Biochemist: How does an antibody grip a site that mixes greasy leucines and a tryptophan with acidic side chains and backbone groups seeking hydrogen bonds?

The target is a VOC family protein from Leptospira: MPEQNVSRNKTLNLYSINLAGGENCSEPLHFYQSILGGKVLKESFGHAELELQSGLRIVFSKETEHCPVRGGTLTLHMSQNDPIDRILSHCQLLQDVPTQGYSLYEDHWGNWIWLYFAKN

The starting Fv is: VH: EVQLVQSGPEVKKPGASIKVSCRASGYTFTRSNITWVRQAPGQGLEWMGWINGSGVLANSAQKFQGRVTMTTDTSTSTAYMEVRSLRSDDTAVYYCARLLLILPDKLNQDYWGQGTLVTVSS VL: DIVMTQSPLSLPVTLGQPASISCRSSRGIPEQNGIRFLNWFQQRPGQSPRRLIHNVSKLVSGVPDRFSGSGSRTDFTLKISRVEAEDVGVYYCMQRQRGRYTFGQGTKVEIK

Here is the predicted structure of the unmutated complex.
Amino acid sequence: MPEQNVSRNKTLNLYSINLAGGENCSEPLHFYQSILGGKVLKESFGHAELELQSGLRIVFSKETEHCPVRGGTLTLHMSQNDPIDRILSHCQLLQDVPTQGYSLYEDHWGNWIWLYFAKN
Amino acid sequence: EVQLVQSGPEVKKPGASIKVSCRASGYTFTRSNITWVRQAPGQGLEWMGWINGSGVLANSAQKFQGRVTMTTDTSTSTAYMEVRSLRSDDTAVYYCARLLLILPDKLNQDYWGQGTLVTVSS
Amino acid sequence: DIVMTQSPLSLPVTLGQPASISCRSSRGIPEQNGIRFLNWFQQRPGQSPRRLIHNVSKLVSGVPDRFSGSGSRTDFTLKISRVEAEDVGVYYCMQRQRGRYTFGQGTKVEIK
């Protein structure tokens, strides 16, 4: 048999990006579903997965001694009248830079959300 | 200009409750947090808790859980902090503050209320 | 909650001399995106507190550059390179982690 061509795969496939899940990952799962949409792939205390309409997966993980987890960071663009109240009600404002049209929030589980207001 | 104006001083008996108000102006109340800090006479600063301007999310020090309630009234841009079952060691100046955690420039500063003295005596 | 322990609690100083205040946390204060939430506040007699330093070492706008902060994870220091009469007051470190705050006990700085 001829040797196989080994150049067929040149990049890795992105499966998911992780956010901190706290003690019960269903809590951030439902919060992020409420602001981003998508469908629940898995839901448990230690692990949860949300698949966005784009196909991107967000995974929430509980930190353990052998599985360290750090807070993740998302950047969201919002137009005027988007439902910002869901972000405000579950997050603490860390930085507000209205002169440049953005704010930074921390969610209850240690993840950061940059919020940029798109101008039309 | 940002201002935080607190209610006036009060004298209370042990077992009563106190509700301190903090009226905010000069910024979007619902987008920010109000933090409550107290200071007993001759003592250091003690964080009590914070509440977001929407009134939905709050955190408090474990010492005060069960006895302290924080609320907001968005129509008046006013935060409230209530301490129940007062004891003499609750005598303190109570401050509200708008504290940002990352301060990138002069336009983003901390603002403190003037303080409210609460005296608990029998 | 994390305990913040300051030393010394009382610091008499001579005008023009340096001063140094130590703050230790009972648990490591993490860094996220270049931010470690460790702050220093000054309270002058009869006044509300004023933030001097945020993010361990960053001076707040309008604070004189004779103040500096340093440290890592559990051990933090506030320094005044040349103490002036206006520096009399009580200094507090404060940490924030997961939406919870803790002040140190305070260090009273006074001129001897």

Structural biologist: Every structure and outcome here is predicted rather than measured. Each variant builds on the template, the best design so far. Numbering is sequential along each chain; binder residues carry VH or VL, and the rest are the target's.

Biochemist: What does VH N33Y + VL R96Q do?

Structural biologist: It scores far below the starting design. VH Asn33 lay against the target's Gln92, while VL Arg96 hydrogen-bonded to Gln92 and formed a salt bridge with Glu106. The variant cannot be placed reliably, so its contacts are unknown.

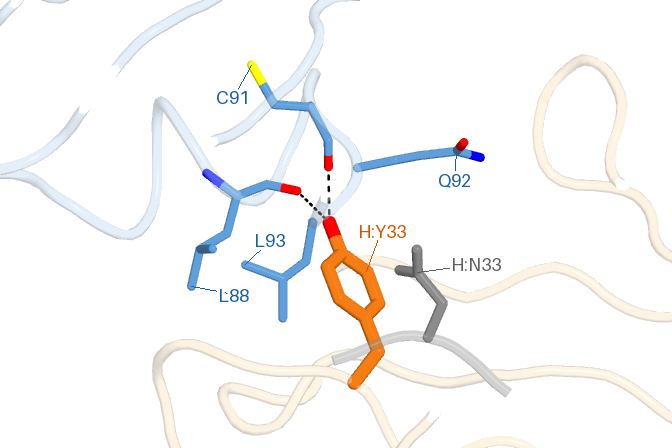
VH N33Y near target Gln92 and Leu93, with the old side chain gray, the new one orange and target residues blue. Here and below, any dashes link polar atoms that lie close in one sampled model; the discussion ignores those that don't recur across predictions.

Biochemist: And VH L100G + VL F37L?

Structural biologist: That underperforms in silico. VH Gly100 loses the leucine's contact with Leu93, and VL Leu37 only grazes Trp112, where phenylalanine rested. A backbone hydrogen bond between VH Leu101 and Leu94 also goes. Reduced hydrophobic contact may explain the decline.

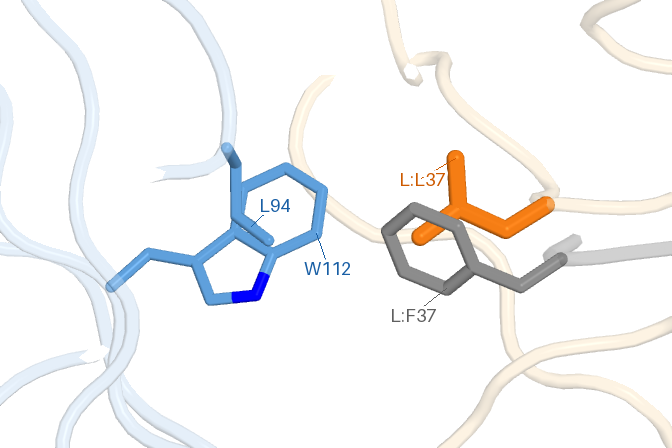
VL F37L beside target Leu94 and Trp112.

Biochemist: How about VH L57F + VL N33D?

Structural biologist: It is predicted to be neutral. Both positions keep their partners, with VH Phe57 also reaching Gln92 and His108, and VL Asp33 hydrogen-bonding to Trp114. VL Gln32 loses its bond to the Gly110 backbone, perhaps offsetting those gains.

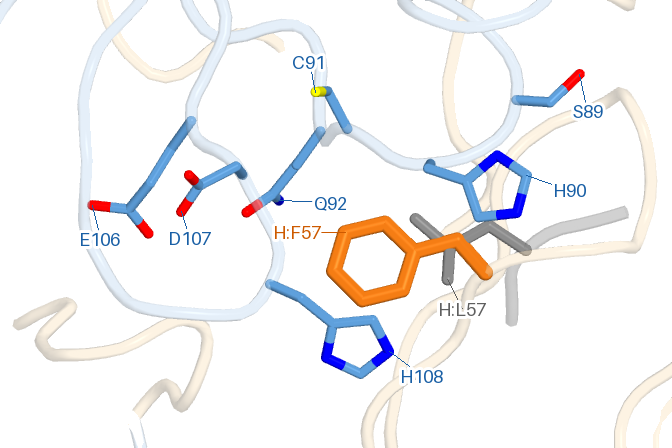
VH L57F near target His90, Cys91, Gln92 and His108.

Biochemist: What happens with VH T30R + VL Q32K?

Structural biologist: It scores above the template and replaces it. VH Thr30 hardly reached Leu88, whereas the longer, positive arginine pairs with Asp85. VL Lys32 trades glutamine's hydrogen bond to Trp112 for one to the Gly71 backbone, still bonding to Gly110 and lying against Trp112. Either swap could be responsible.

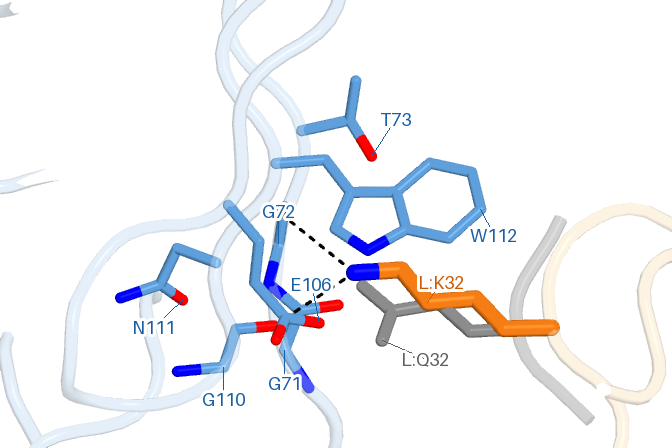
VL Q32K among target Gly71, Gly110 and Trp112.

Biochemist: From there, VH R30P + VH S54N?

Structural biologist: It scores level with the template, which stays. Proline gives up the Asp85 salt bridge, and VH Asn54 only skims Ser89, which serine contacted. A new bridge from VH Arg31 to Asp96 may compensate.

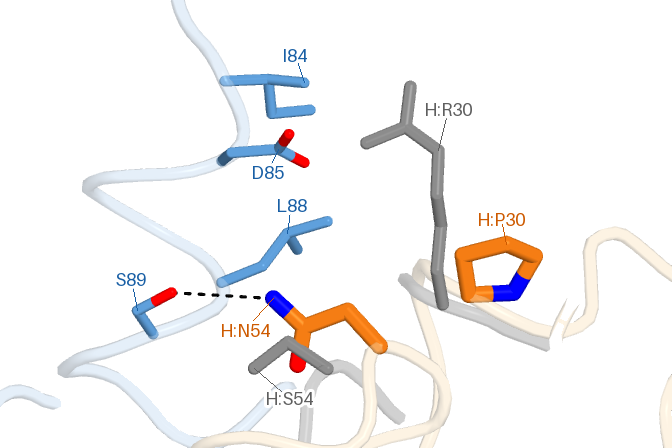
VH R30P + VH S54N near target Asp85, Leu88 and Ser89.

Biochemist: And VH S54N + VH L100M?

Structural biologist: This pair is predicted to be beneficial and is carried forward. VH position 54 shifts from Ser89 to Leu88, while VH Met100 leaves Leu93 and makes only glancing contacts. The gain may be indirect, since VH Leu101 now meets Gln92 and VH Ile102 settles against Leu94.

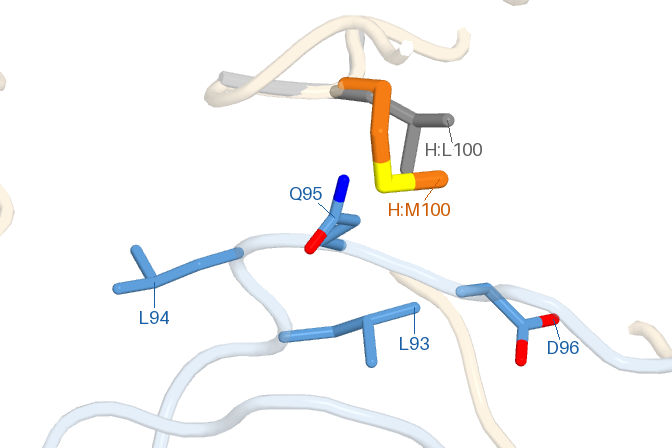
VH L100M alongside target Leu93 through Asp96.

Biochemist: What about VH R30H + VH I102V?

Structural biologist: It scores below the template. Histidine, shorter and mostly uncharged, loses the Asp85 bridge. VH Val102 keeps its backbone bond to Leu94 but lacks isoleucine's contacts with Gln95 and Trp112. Either loss could matter.

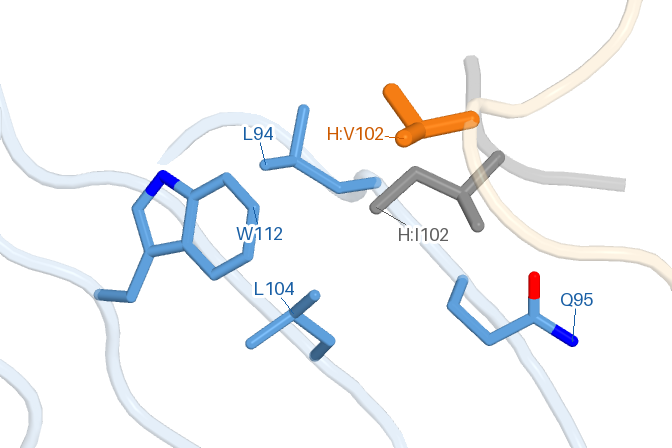
VH I102V near target Leu94, Gln95 and Trp112.

Biochemist: How does VH L57S + VH P104E fare?

Structural biologist: The prediction is neutral. VH Ser57 exchanges leucine's packing against His90 and Cys91 for a hydrogen bond to the Cys91 backbone, while VH Asn52 loses its bonds to Leu88 and Cys91. VH position 104 stays marginal to Gln95.

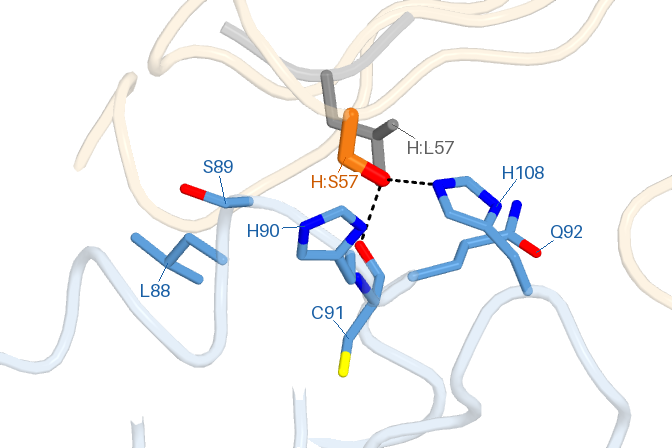
VH L57S beside target Ser89, His90 and Cys91.

Biochemist: And VL I35L + VL R96S?

Structural biologist: It is predicted to be strongly deleterious. VL Leu35 rests against Trp112 as isoleucine did, but VL Ser96 engages neither Gln92 nor Glu106. Losing the arginine's reach and charge seems the likelier cause.

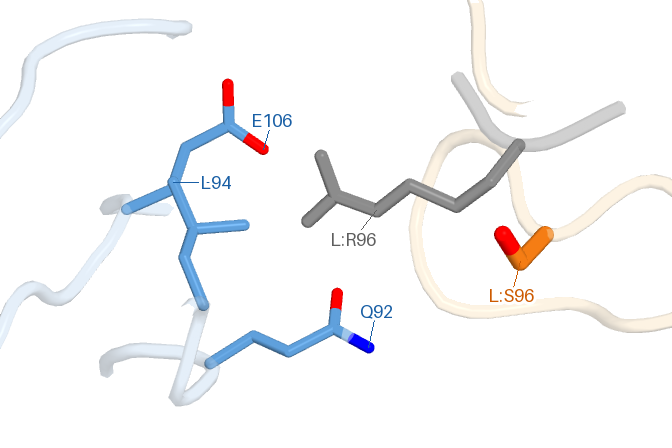
VL R96S near target Gln92, Leu94 and Glu106.

Biochemist: What of VH N33T + VH N52T?

Structural biologist: It falls far below the template in silico. VH position 33 is peripheral either way, but VH Asn52 hydrogen-bonded to the backbone of Leu88 and Cys91, and threonine merely brushes Cys91. Those bonds also vanish in the neutral VH Ser57 variant, where serine may supply a substitute.

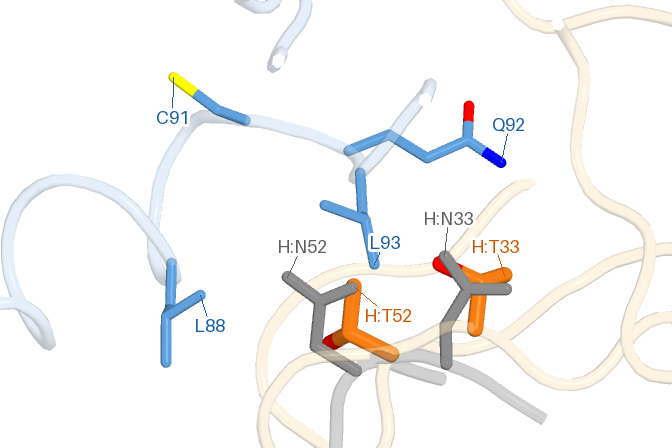
VH N33T + VH N52T near target Leu88, Cys91 and Gln92.

Biochemist: How about VH M100Y + VH I102L?

Structural biologist: It scores about the same, leaving the template unchanged. VH Tyr100 finds no stable partner where methionine had little contact. VH Leu102 sheds packing against Leu94 and Trp112 but retains Gln95 and the Leu94 backbone bond, which may matter more.

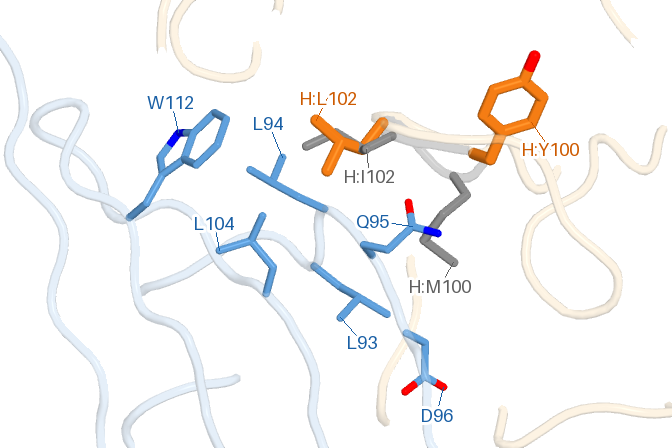
VH M100Y + VH I102L near target Leu94, Gln95 and Trp112.

Biochemist: And VH N54G + VL Y101P?

Structural biologist: That underperforms badly in silico. Glycine loses the Leu88 contact, and proline removes tyrosine's hydrogen bond to Gln92. Both could also alter loop shape, so the blame cannot be assigned.

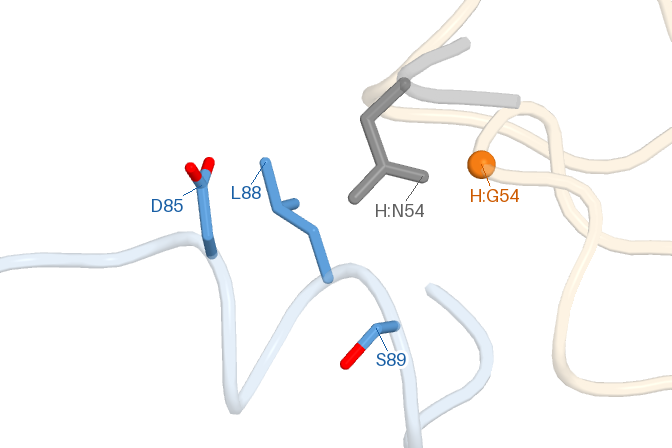
VH N54G beside target Asp85, Leu88 and Ser89.

Biochemist: What does VH N54W + VL F37Y do?

Structural biologist: It scores far below the template. VH Trp54 spreads from Leu88 onto Asp85 and Ser89, and the VH Arg30 salt bridge disappears, possibly through crowding. VL Tyr37 loosens contact with Leu94 and Trp112, suggesting its hydroxyl suits that nonpolar patch poorly.

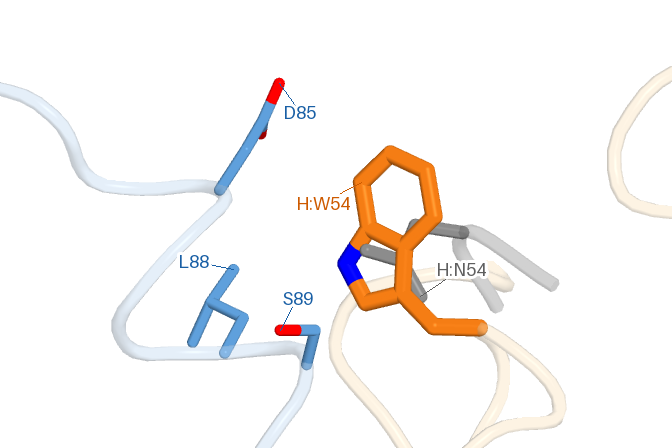
VH N54W beside target Asp85, Leu88 and Ser89.

Biochemist: What about VH M100L + VL K32F?

Structural biologist: It is predicted to be deleterious. VH Leu100 regains Leu93, but VL Phe32, though lying against Gly71 and Trp112, cannot make lysine's hydrogen bonds to the backbone of Gly71, Gly72 and Gly110. That spot probably prefers a donor.

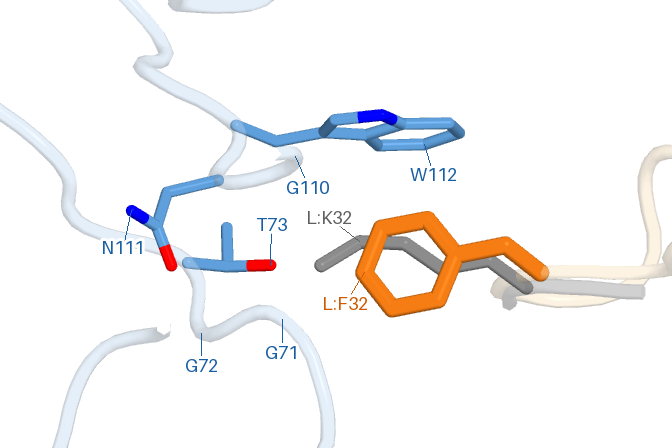
VL K32F among target Gly71, Gly72, Gly110 and Trp112.

Biochemist: And VH L101F + VH I102V?

Structural biologist: It outperforms the template in silico and takes its place. VH Phe101 exchanges leucine's packing against Gln92 and Leu94 for a backbone hydrogen bond with Leu94. VH Val102 keeps its own such bond and contacts Leu104 instead of Trp112. Better pairing with the target strand may be the reason. Valine also appears in a losing variant, so it earns no separate credit.

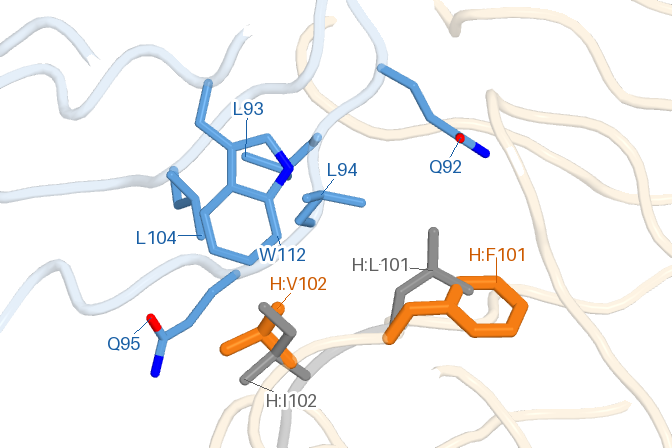
VH L101F + VH I102V near target Leu94, Gln95 and Leu104.

Biochemist: How does VH S32P + VL R96Y fare?

Structural biologist: The prediction is strongly deleterious. VH Pro32 sits more firmly against Leu93, and VL Tyr96 hydrogen-bonds to Gln92 and Glu106, but the salt bridge is gone. The missing charge may be decisive, though proline could also strain its loop.

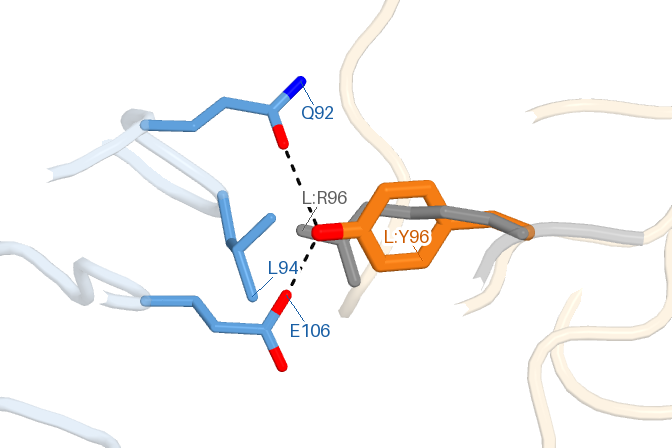
VL R96Y near target Gln92, Leu94 and Glu106.

Biochemist: Which design comes out best?

Structural biologist: The one carrying VH T30R + S54N + L100M + L101F + I102V and VL Q32K. It scores far above the start, with a confidently predicted interface.

Its sequence is: VH: EVQLVQSGPEVKKPGASIKVSCRASGYTFRRSNITWVRQAPGQGLEWMGWINGNGVLANSAQKFQGRVTMTTDTSTSTAYMEVRSLRSDDTAVYYCARLMFVLPDKLNQDYWGQGTLVTVSS VL: DIVMTQSPLSLPVTLGQPASISCRSSRGIPEKNGIRFLNWFQQRPGQSPRRLIHNVSKLVSGVPDRFSGSGSRTDFTLKISRVEAEDVGVYYCMQRQRGRYTFGQGTKVEIK

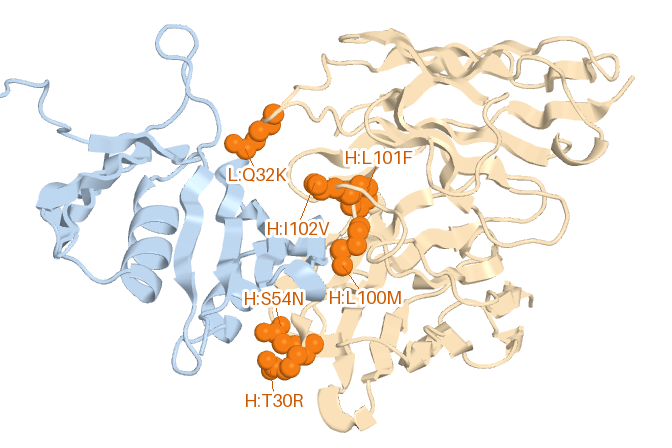
The final complex, with the target pale blue, the binder pale orange and side chains that differ from the start as orange spheres.

Biochemist: So what does this target want?

Structural biologist: The swaps come in pairs, so individual preferences are inferences. The predictions favor VH Phe101 and VH Val102 pairing backbone to backbone with Leu94, VL Arg96 bridging Glu106 and Gln92, and VL Tyr101 bonding to Gln92. Around Trp112, they favor nonpolar VL Ile35 and VL Phe37, with VL Lys32 donating hydrogen bonds to nearby glycines. Along the helix, they favor VH Arg30 opposite Asp85 and compact amides at VH positions 52 and 54.

They disfavor replacing VL Arg96 most consistently. They also argue against variants with leucine or tyrosine at VL 37, phenylalanine at VL 32, proline at VL 101, threonine at VH 52, or glycine or tryptophan at VH 54.